# A nanobody against a Micromonospora STAS domain, mutation by mutation

The surface this nanobody covers centers on a short loop of serines and alanines. The target is a STAS domain-containing protein from Micromonospora, and its small side chains here leave the backbone accessible, with strands and helices close by.

Target sequence: MSGLSITSVIRSTGVVVLVLRGSVGHADLAGFRDVLSDTLRARRPGRLEVDFAGVLDVDPAAAGPLAAAICAASSAATLVTVAHAPTVVGRELRLHGGGGLLV

Starting nanobody: QVQLVESGGALVQPGGSLRLSCAASGFTSPPLFSRWYRQAPGKEREWVAGMNSIISKISYEDSVKGRFTISRDDARNTVYLQMNSLKPEDTAVYYCNVFRDEDYWGQGTQVTVSS

The predicted pose of the binder on its target:
């Protein structure tokens, strides 16, 4: 039973935004990685933003793997950024070397 | 006011070399994410090379690996593309792209590889 909902939108600038809503637990990680991978493959955007504004809660145990997935998806061709990061996600991004991806 | 100005495009023989420059002005610090794109007549713009200093990654499109090198001079606030062993299929307008708070693009510089 997943508490996470993900929808994608494209801004007028061409930025693809993954809008996350609800809660993120360990069970949501596989689905998140799949949506991220599928979106990058289908759109090949110059930038993809993961927007946490609608996320109410992140299980601390999920924050590390979540941050790792975001860092792994960012590349020299596509910049993956994070908006409205919960504190635990921001901390994990910095630990993974991805602090500069926070907007 | 932010500006990107590409230079260095020229007509060269196959096997020749060129160095493209992308001079950035209006930034208070060097951009940490920069890319080169190219567009041949009648084709879509394609990514050529990128430098993502945030995650310490540099990569290239497969057809230019080993021949092209992206680099940066922070003191001059300039991004470079060193192009060696040029081929006729490298003929295109080359564009610099930089991201900070938004995407910035240069006007492009023409590279023509012809005997």

All structures and changes in binding here come from computation, not experiment. Residues are numbered sequentially along each chain, not by an antibody scheme.

At the start, the nanobody's F33, R35, W47, N52, I55 and K57 gather around the target's S74–L79 stretch. Binder I54 lies against target G100 and L101, and binder F99 against target R47 and L79. Each design makes one mutation in the current lead, initially this starting nanobody, and is compared with that lead.

## R35→L

Q: What does R35→L do in CDR1?

A: Computed binding drops sharply. The arginine packs against the target's G46 and A77 and hydrogen-bonds to both backbones. Leucine's side chain cannot make those bonds, which may be why no reliable pose emerges.

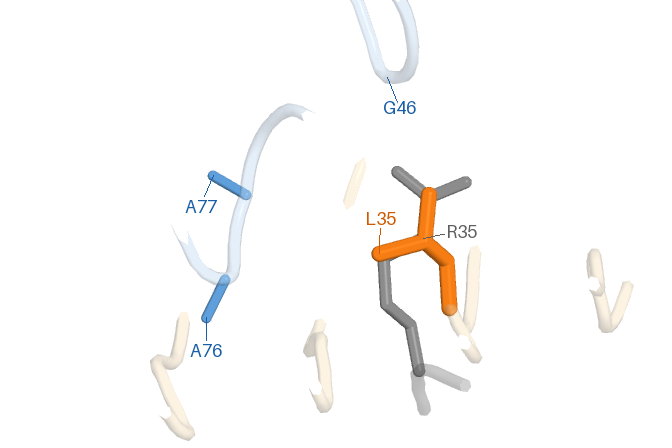
R35→L near target G46, A76 and A77, with the old side chain gray, the new one orange and target residues blue. The close-ups each come from a single predicted structure, whose polar contacts are dashed; the discussion ignores those that don't recur across predictions.

## K57→V

Q: How does K57→V fare in CDR2?

A: Computed binding holds about level, so lysine stays. Its hydrogen bond to the backbone of target S74 gives way to a faint valine contact with target A76, suggesting that this bond is dispensable.

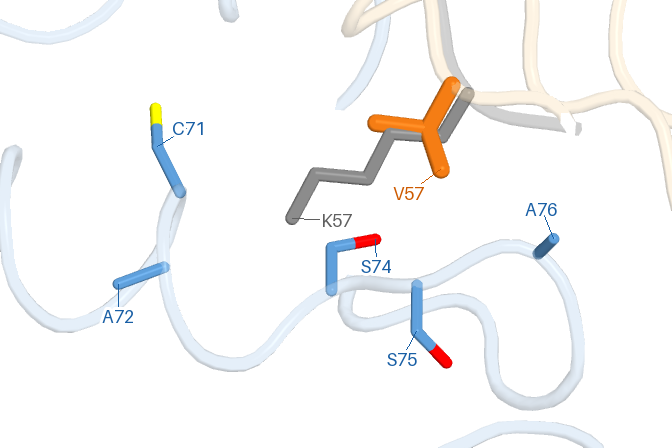
K57→V near target C71, A72 and S74–A76.

## F33→M

Q: What comes of F33→M in CDR1?

A: The model sees little difference, and the lead keeps phenylalanine. Both side chains rest on the target's A76 and L79. Flexible, nonpolar methionine seems able to cover the same patch as the ring.

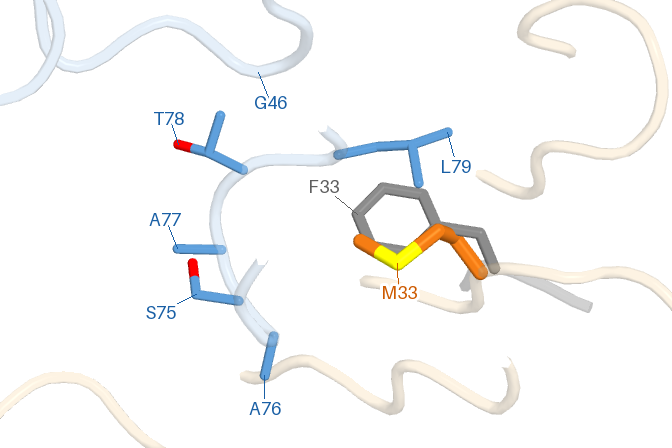
F33→M beside target G46 and S75–L79.

## I58→F

Q: How does the model respond to I58→F in CDR2?

A: It finds the design less likely to bind. Either side chain only grazes target A76, and binder F33 gains a contact with target T78. Neither observation explains the decline.

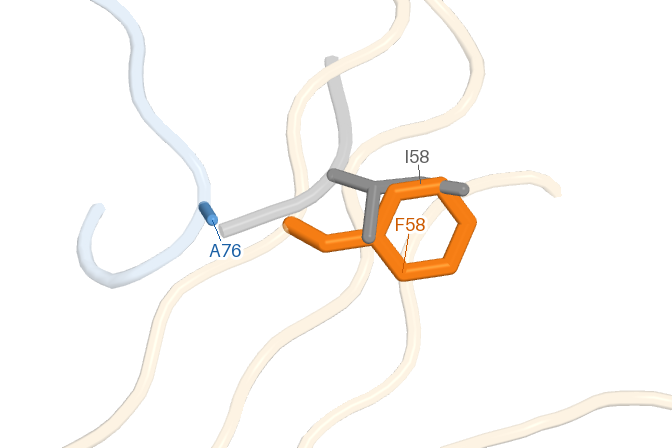
I58→F near target A76.

## F99→W

Q: What happens with F99→W in CDR3?

A: Computed binding goes up, and this becomes the current lead. Tryptophan keeps phenylalanine's contacts with target R47 and L79 and extends to T81 and V103. Its larger ring system probably buries more of this largely strand-built surface.

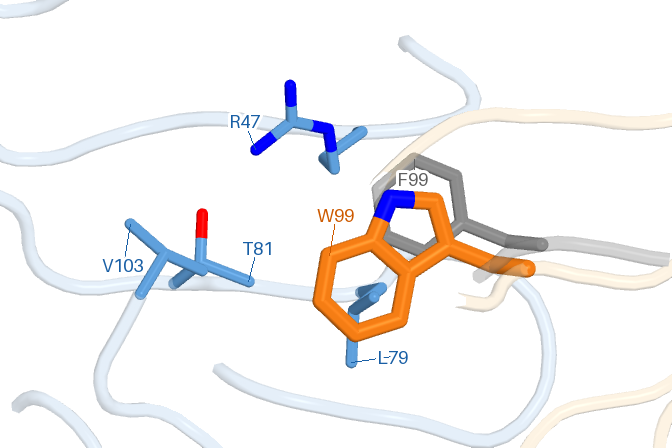
F99→W with target R47, L79, T81 and V103.

## F33→M alongside W99

Q: What does F33→M do in the lead carrying W99?

A: Again, computed binding is essentially unchanged, and F33 remains. Methionine adds target A77 to the existing A76 and L79 contacts, while binder K57 loses its bond to the target's S74 backbone.

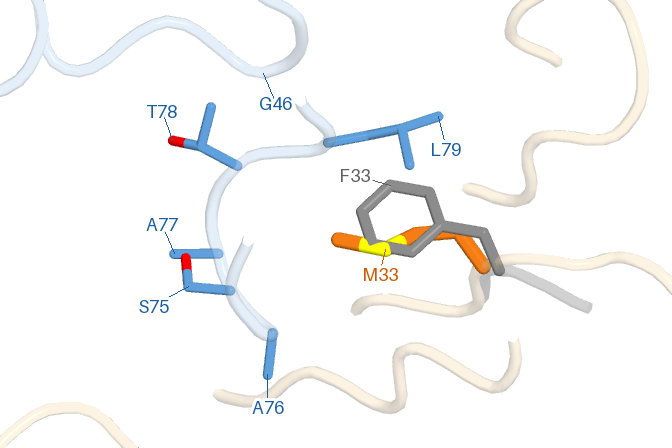
F33→M near target G46 and S75–L79.

## F33→Y

Q: What is the effect of F33→Y, which adds a hydroxyl?

A: The design is much less likely to bind, by the model. Tyrosine still packs on target A76 and L79 and adds hydrogen bonds to the backbones of A76, T78 and L79, while binder R35 stops packing on target A77. Fitting the hydroxyl may disturb the neighboring contacts, so more hydrogen bonds need not mean a better design.

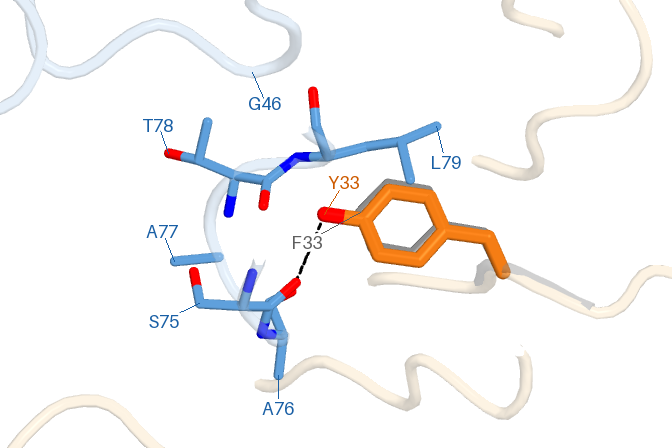
F33→Y beside target G46 and S75–L79.

## I58→Q

Q: Where does I58→Q leave the design?

A: Far behind the lead in computed binding. Isoleucine only brushes target A76, yet with glutamine the model cannot place the nanobody reliably. Since phenylalanine also does worse here, the branched isoleucine may help shape CDR2 itself.

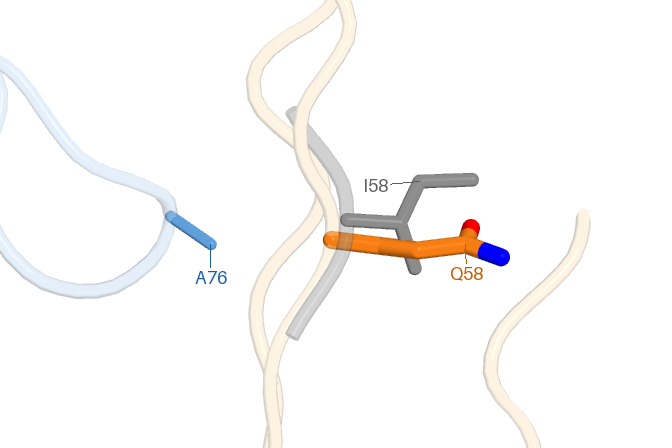
I58→Q near target A76.

## I54→F

Q: How does I54→F play out in CDR2?

A: Computed binding falls steeply. Phenylalanine retains isoleucine's contacts with target G100 and L101 and adds L79, while binder K57 loses its bond to the target's S74 backbone. That bond seems dispensable in other designs, so a likelier cause is a ring too bulky for this spot.

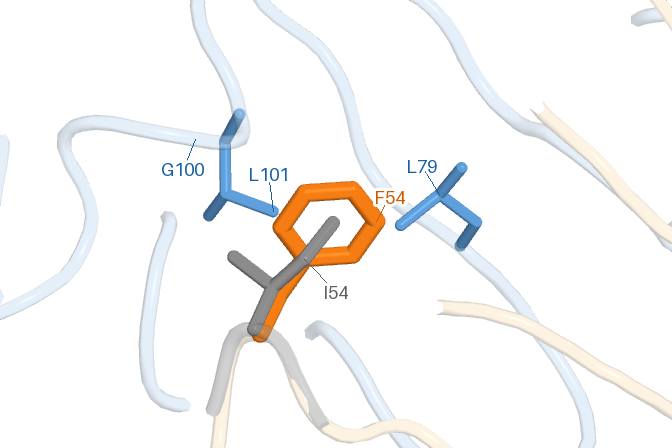
I54→F with target L79, G100 and L101.

## S59→D

Q: What follows from S59→D, which puts a negative charge in CDR2?

A: By the model, the nanobody is more likely to bind, and D59 joins W99 in the current lead. Serine and aspartate both make only glancing contact with target A76. The contacts leave the gain unexplained, though an electrostatic or conformational effect is possible.

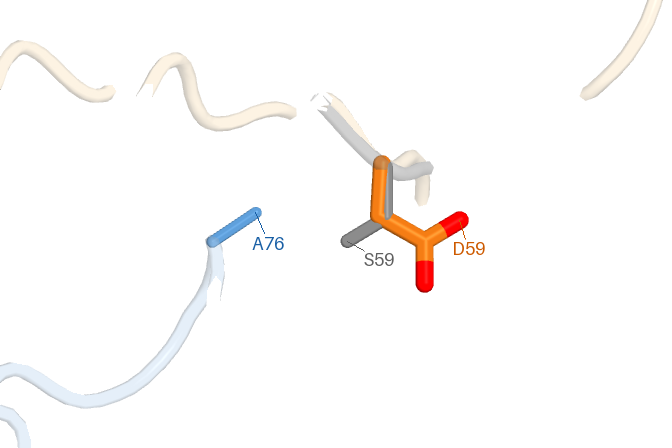
S59→D near target A76.

## F33→R

Q: What does F33→R do to the current lead?

A: Computed binding goes down heavily, with no dependable pose. Phenylalanine covers the target's nonpolar A76 and L79, and burying a charged group there is probably costly.

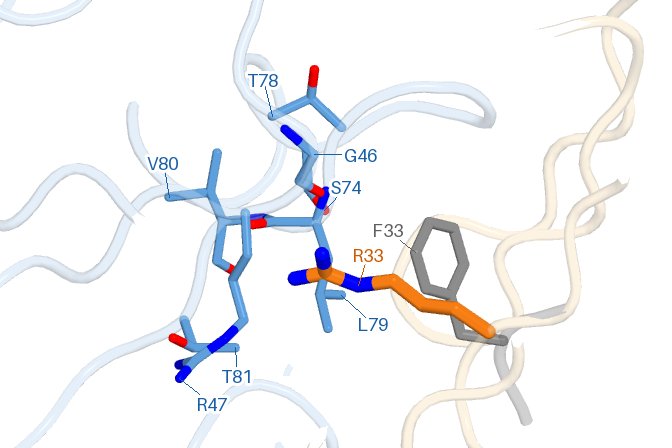
F33→R laid onto the earlier design's pose, near target G46, R47, S74 and T78–T81.

## I55→Y

Q: How does I55→Y fare in CDR2?

A: The model rates it much less likely to bind. In the current lead, isoleucine touches target S74, S75 and L101. Tyrosine keeps L101 but trades the serines for C71 and G97, and binder R35 loses its packing on target A77. The rigid ring may fit only by shifting the nanobody.

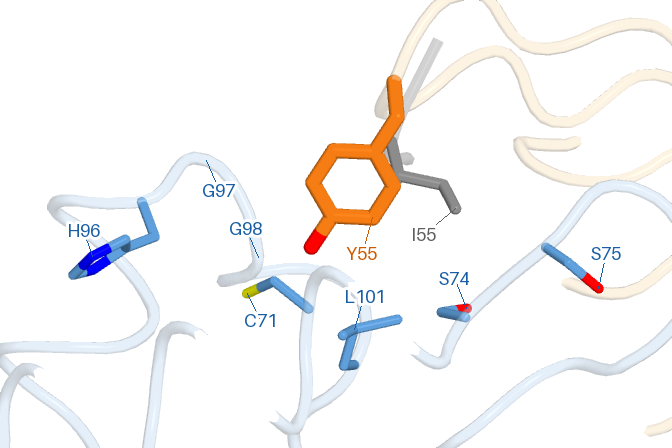
I55→Y among target C71, S74, S75, H96–G98 and L101.

## F33→I

Q: What happens with the aliphatic swap F33→I?

A: There is a large loss in computed binding. Isoleucine holds on to target L79 but loses A76. It is probably too short to span both, as phenylalanine and methionine do.

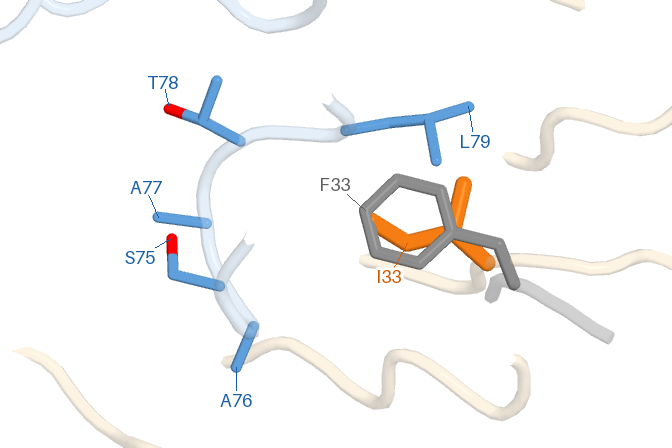
F33→I beside target S75–L79.

## D103→H

Q: What does the model make of D103→H in CDR3?

A: The design becomes far less likely to bind and has no trustworthy pose. The aspartate makes no consistent contact with the target, so contacts offer no explanation. It might support CDR3's shape or provide a useful negative charge.

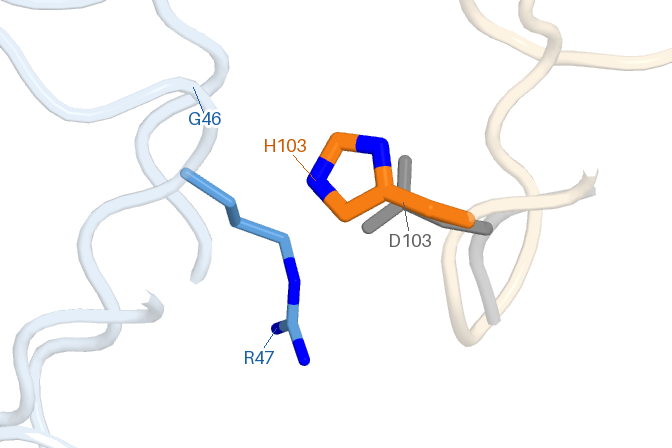
D103→H laid onto the earlier design's pose, near target G46 and R47.

## F33→L

Q: How does F33→L compare with the current lead?

A: Its computed binding is much lower. Like isoleucine, leucine touches target L79 and misses A76. Binder R35 also stops packing on target A77, and binder K57 loses its bond to target S74. Position 33 appears to need reach as well as nonpolar character.

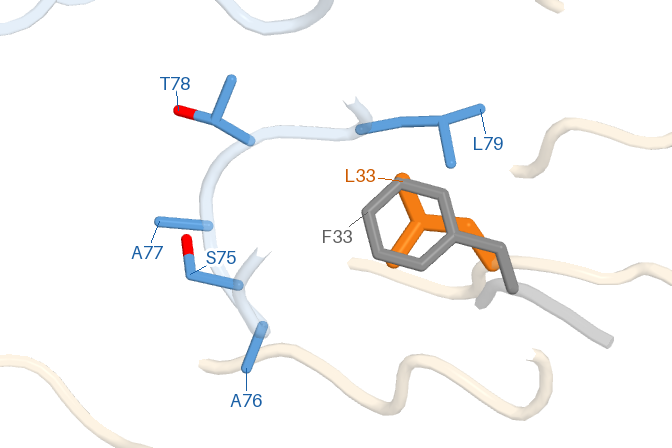
F33→L beside target S75–L79.

## R35→Y

Q: What is the result of R35→Y?

A: Computed binding plunges, and the model settles on no convincing pose. Tyrosine can donate a hydrogen bond, but its single hydroxyl probably cannot replace arginine's bridge between the backbones of target G46 and A77.

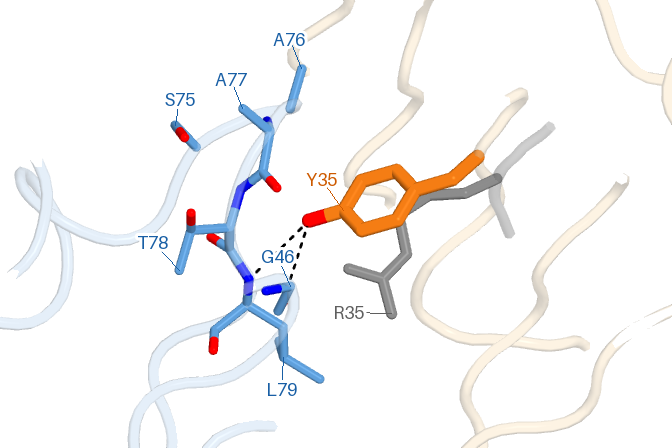
R35→Y near target G46 and S75–L79.

## G50→T

Q: What does G50→T do in CDR2?

A: It makes the nanobody far less likely to bind, by the model. Glycine lies just within reach of target A76, and the threonine design has no reliable pose. A branched side chain may take up space that the target loop needs.

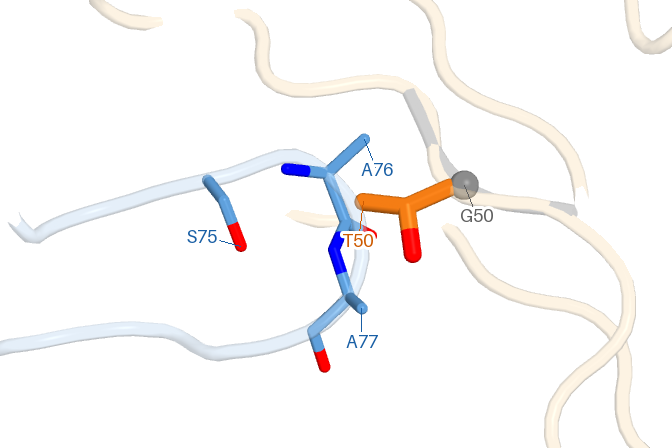
G50→T laid onto the earlier design's pose, near target S75, A76 and A77.

## I55→M

Q: What comes of I55→M?

A: Computed binding rises, and the current lead takes on M55. Methionine keeps target L101 and exchanges S74 and S75 for C71 and G97. Binder F33 gains target T78 and binder K57 bonds to the target's C71 backbone, while binder W47 loses a bond to the target's A76 backbone.

Tyrosine reaches the same three residues with the opposite outcome, so reaching them is not enough. A slender, flexible chain probably fits there with less strain.

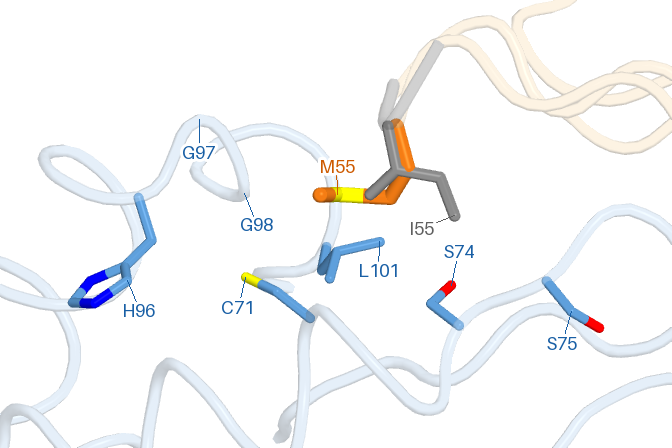
I55→M among target C71, S74, S75, H96–G98 and L101.

## N52→F

Q: How does N52→F turn out in CDR2?

A: Computed binding goes down sharply, and no pose can be trusted. In the lead, asparagine hydrogen-bonds to target S74 and to the backbone of S75, against which it also packs. Phenylalanine removes that polar group and probably crowds the loop.

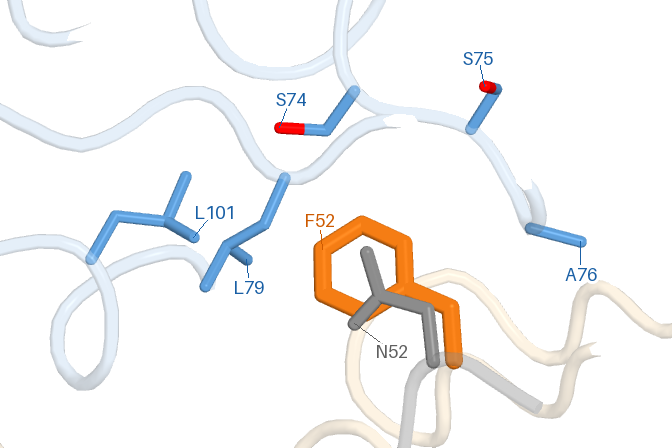
N52→F near target S74–A76, L79 and L101.

## The final design

The best design carries I55→M + S59→D + F99→W. By the model, it is far more likely to bind than the starting nanobody, and its interface is predicted with confidence.

Final nanobody: QVQLVESGGALVQPGGSLRLSCAASGFTSPPLFSRWYRQAPGKEREWVAGMNSIMSKIDYEDSVKGRFTISRDDARNTVYLQMNSLKPEDTAVYYCNVWRDEDYWGQGTQVTVSS

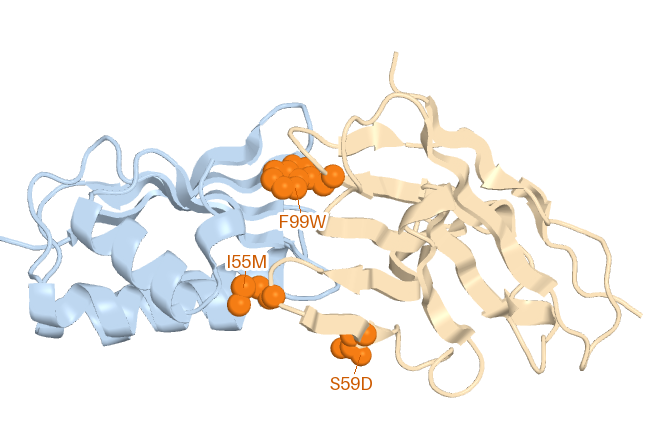
The final complex, with the target pale blue, the binder pale orange and the side chains changed from the start as orange spheres.

## What this target wants from a binder

The predictions favor polar side chains that grip the target's exposed loops. Binder R35 bonds to the backbones of target G46 and A77, and binder N52 to target S74 and S75. Binder K57 also bonds to the backbone nearby, though valine does about as well in the starting design. Framework W47, never mutated here, rests on target A76 and A77.

Around these, the model prefers well-fitted nonpolar side chains. Binder position 33 needs to span target A76 and L79, with phenylalanine or methionine. Tryptophan suits position 99, covering target R47, L79, T81 and V103. Compact isoleucine suits position 54, against target G100 and L101, and flexible methionine suits position 55, against target C71, G97 and L101.

The predictions argue against aromatic rings at binder positions 52, 54 and 55, against leucine or tyrosine at 35, and against shorter branched or more polar side chains at 33. They also favor G50, I58, D59 and D103 in the binder, even though these residues have little or no contact with the target.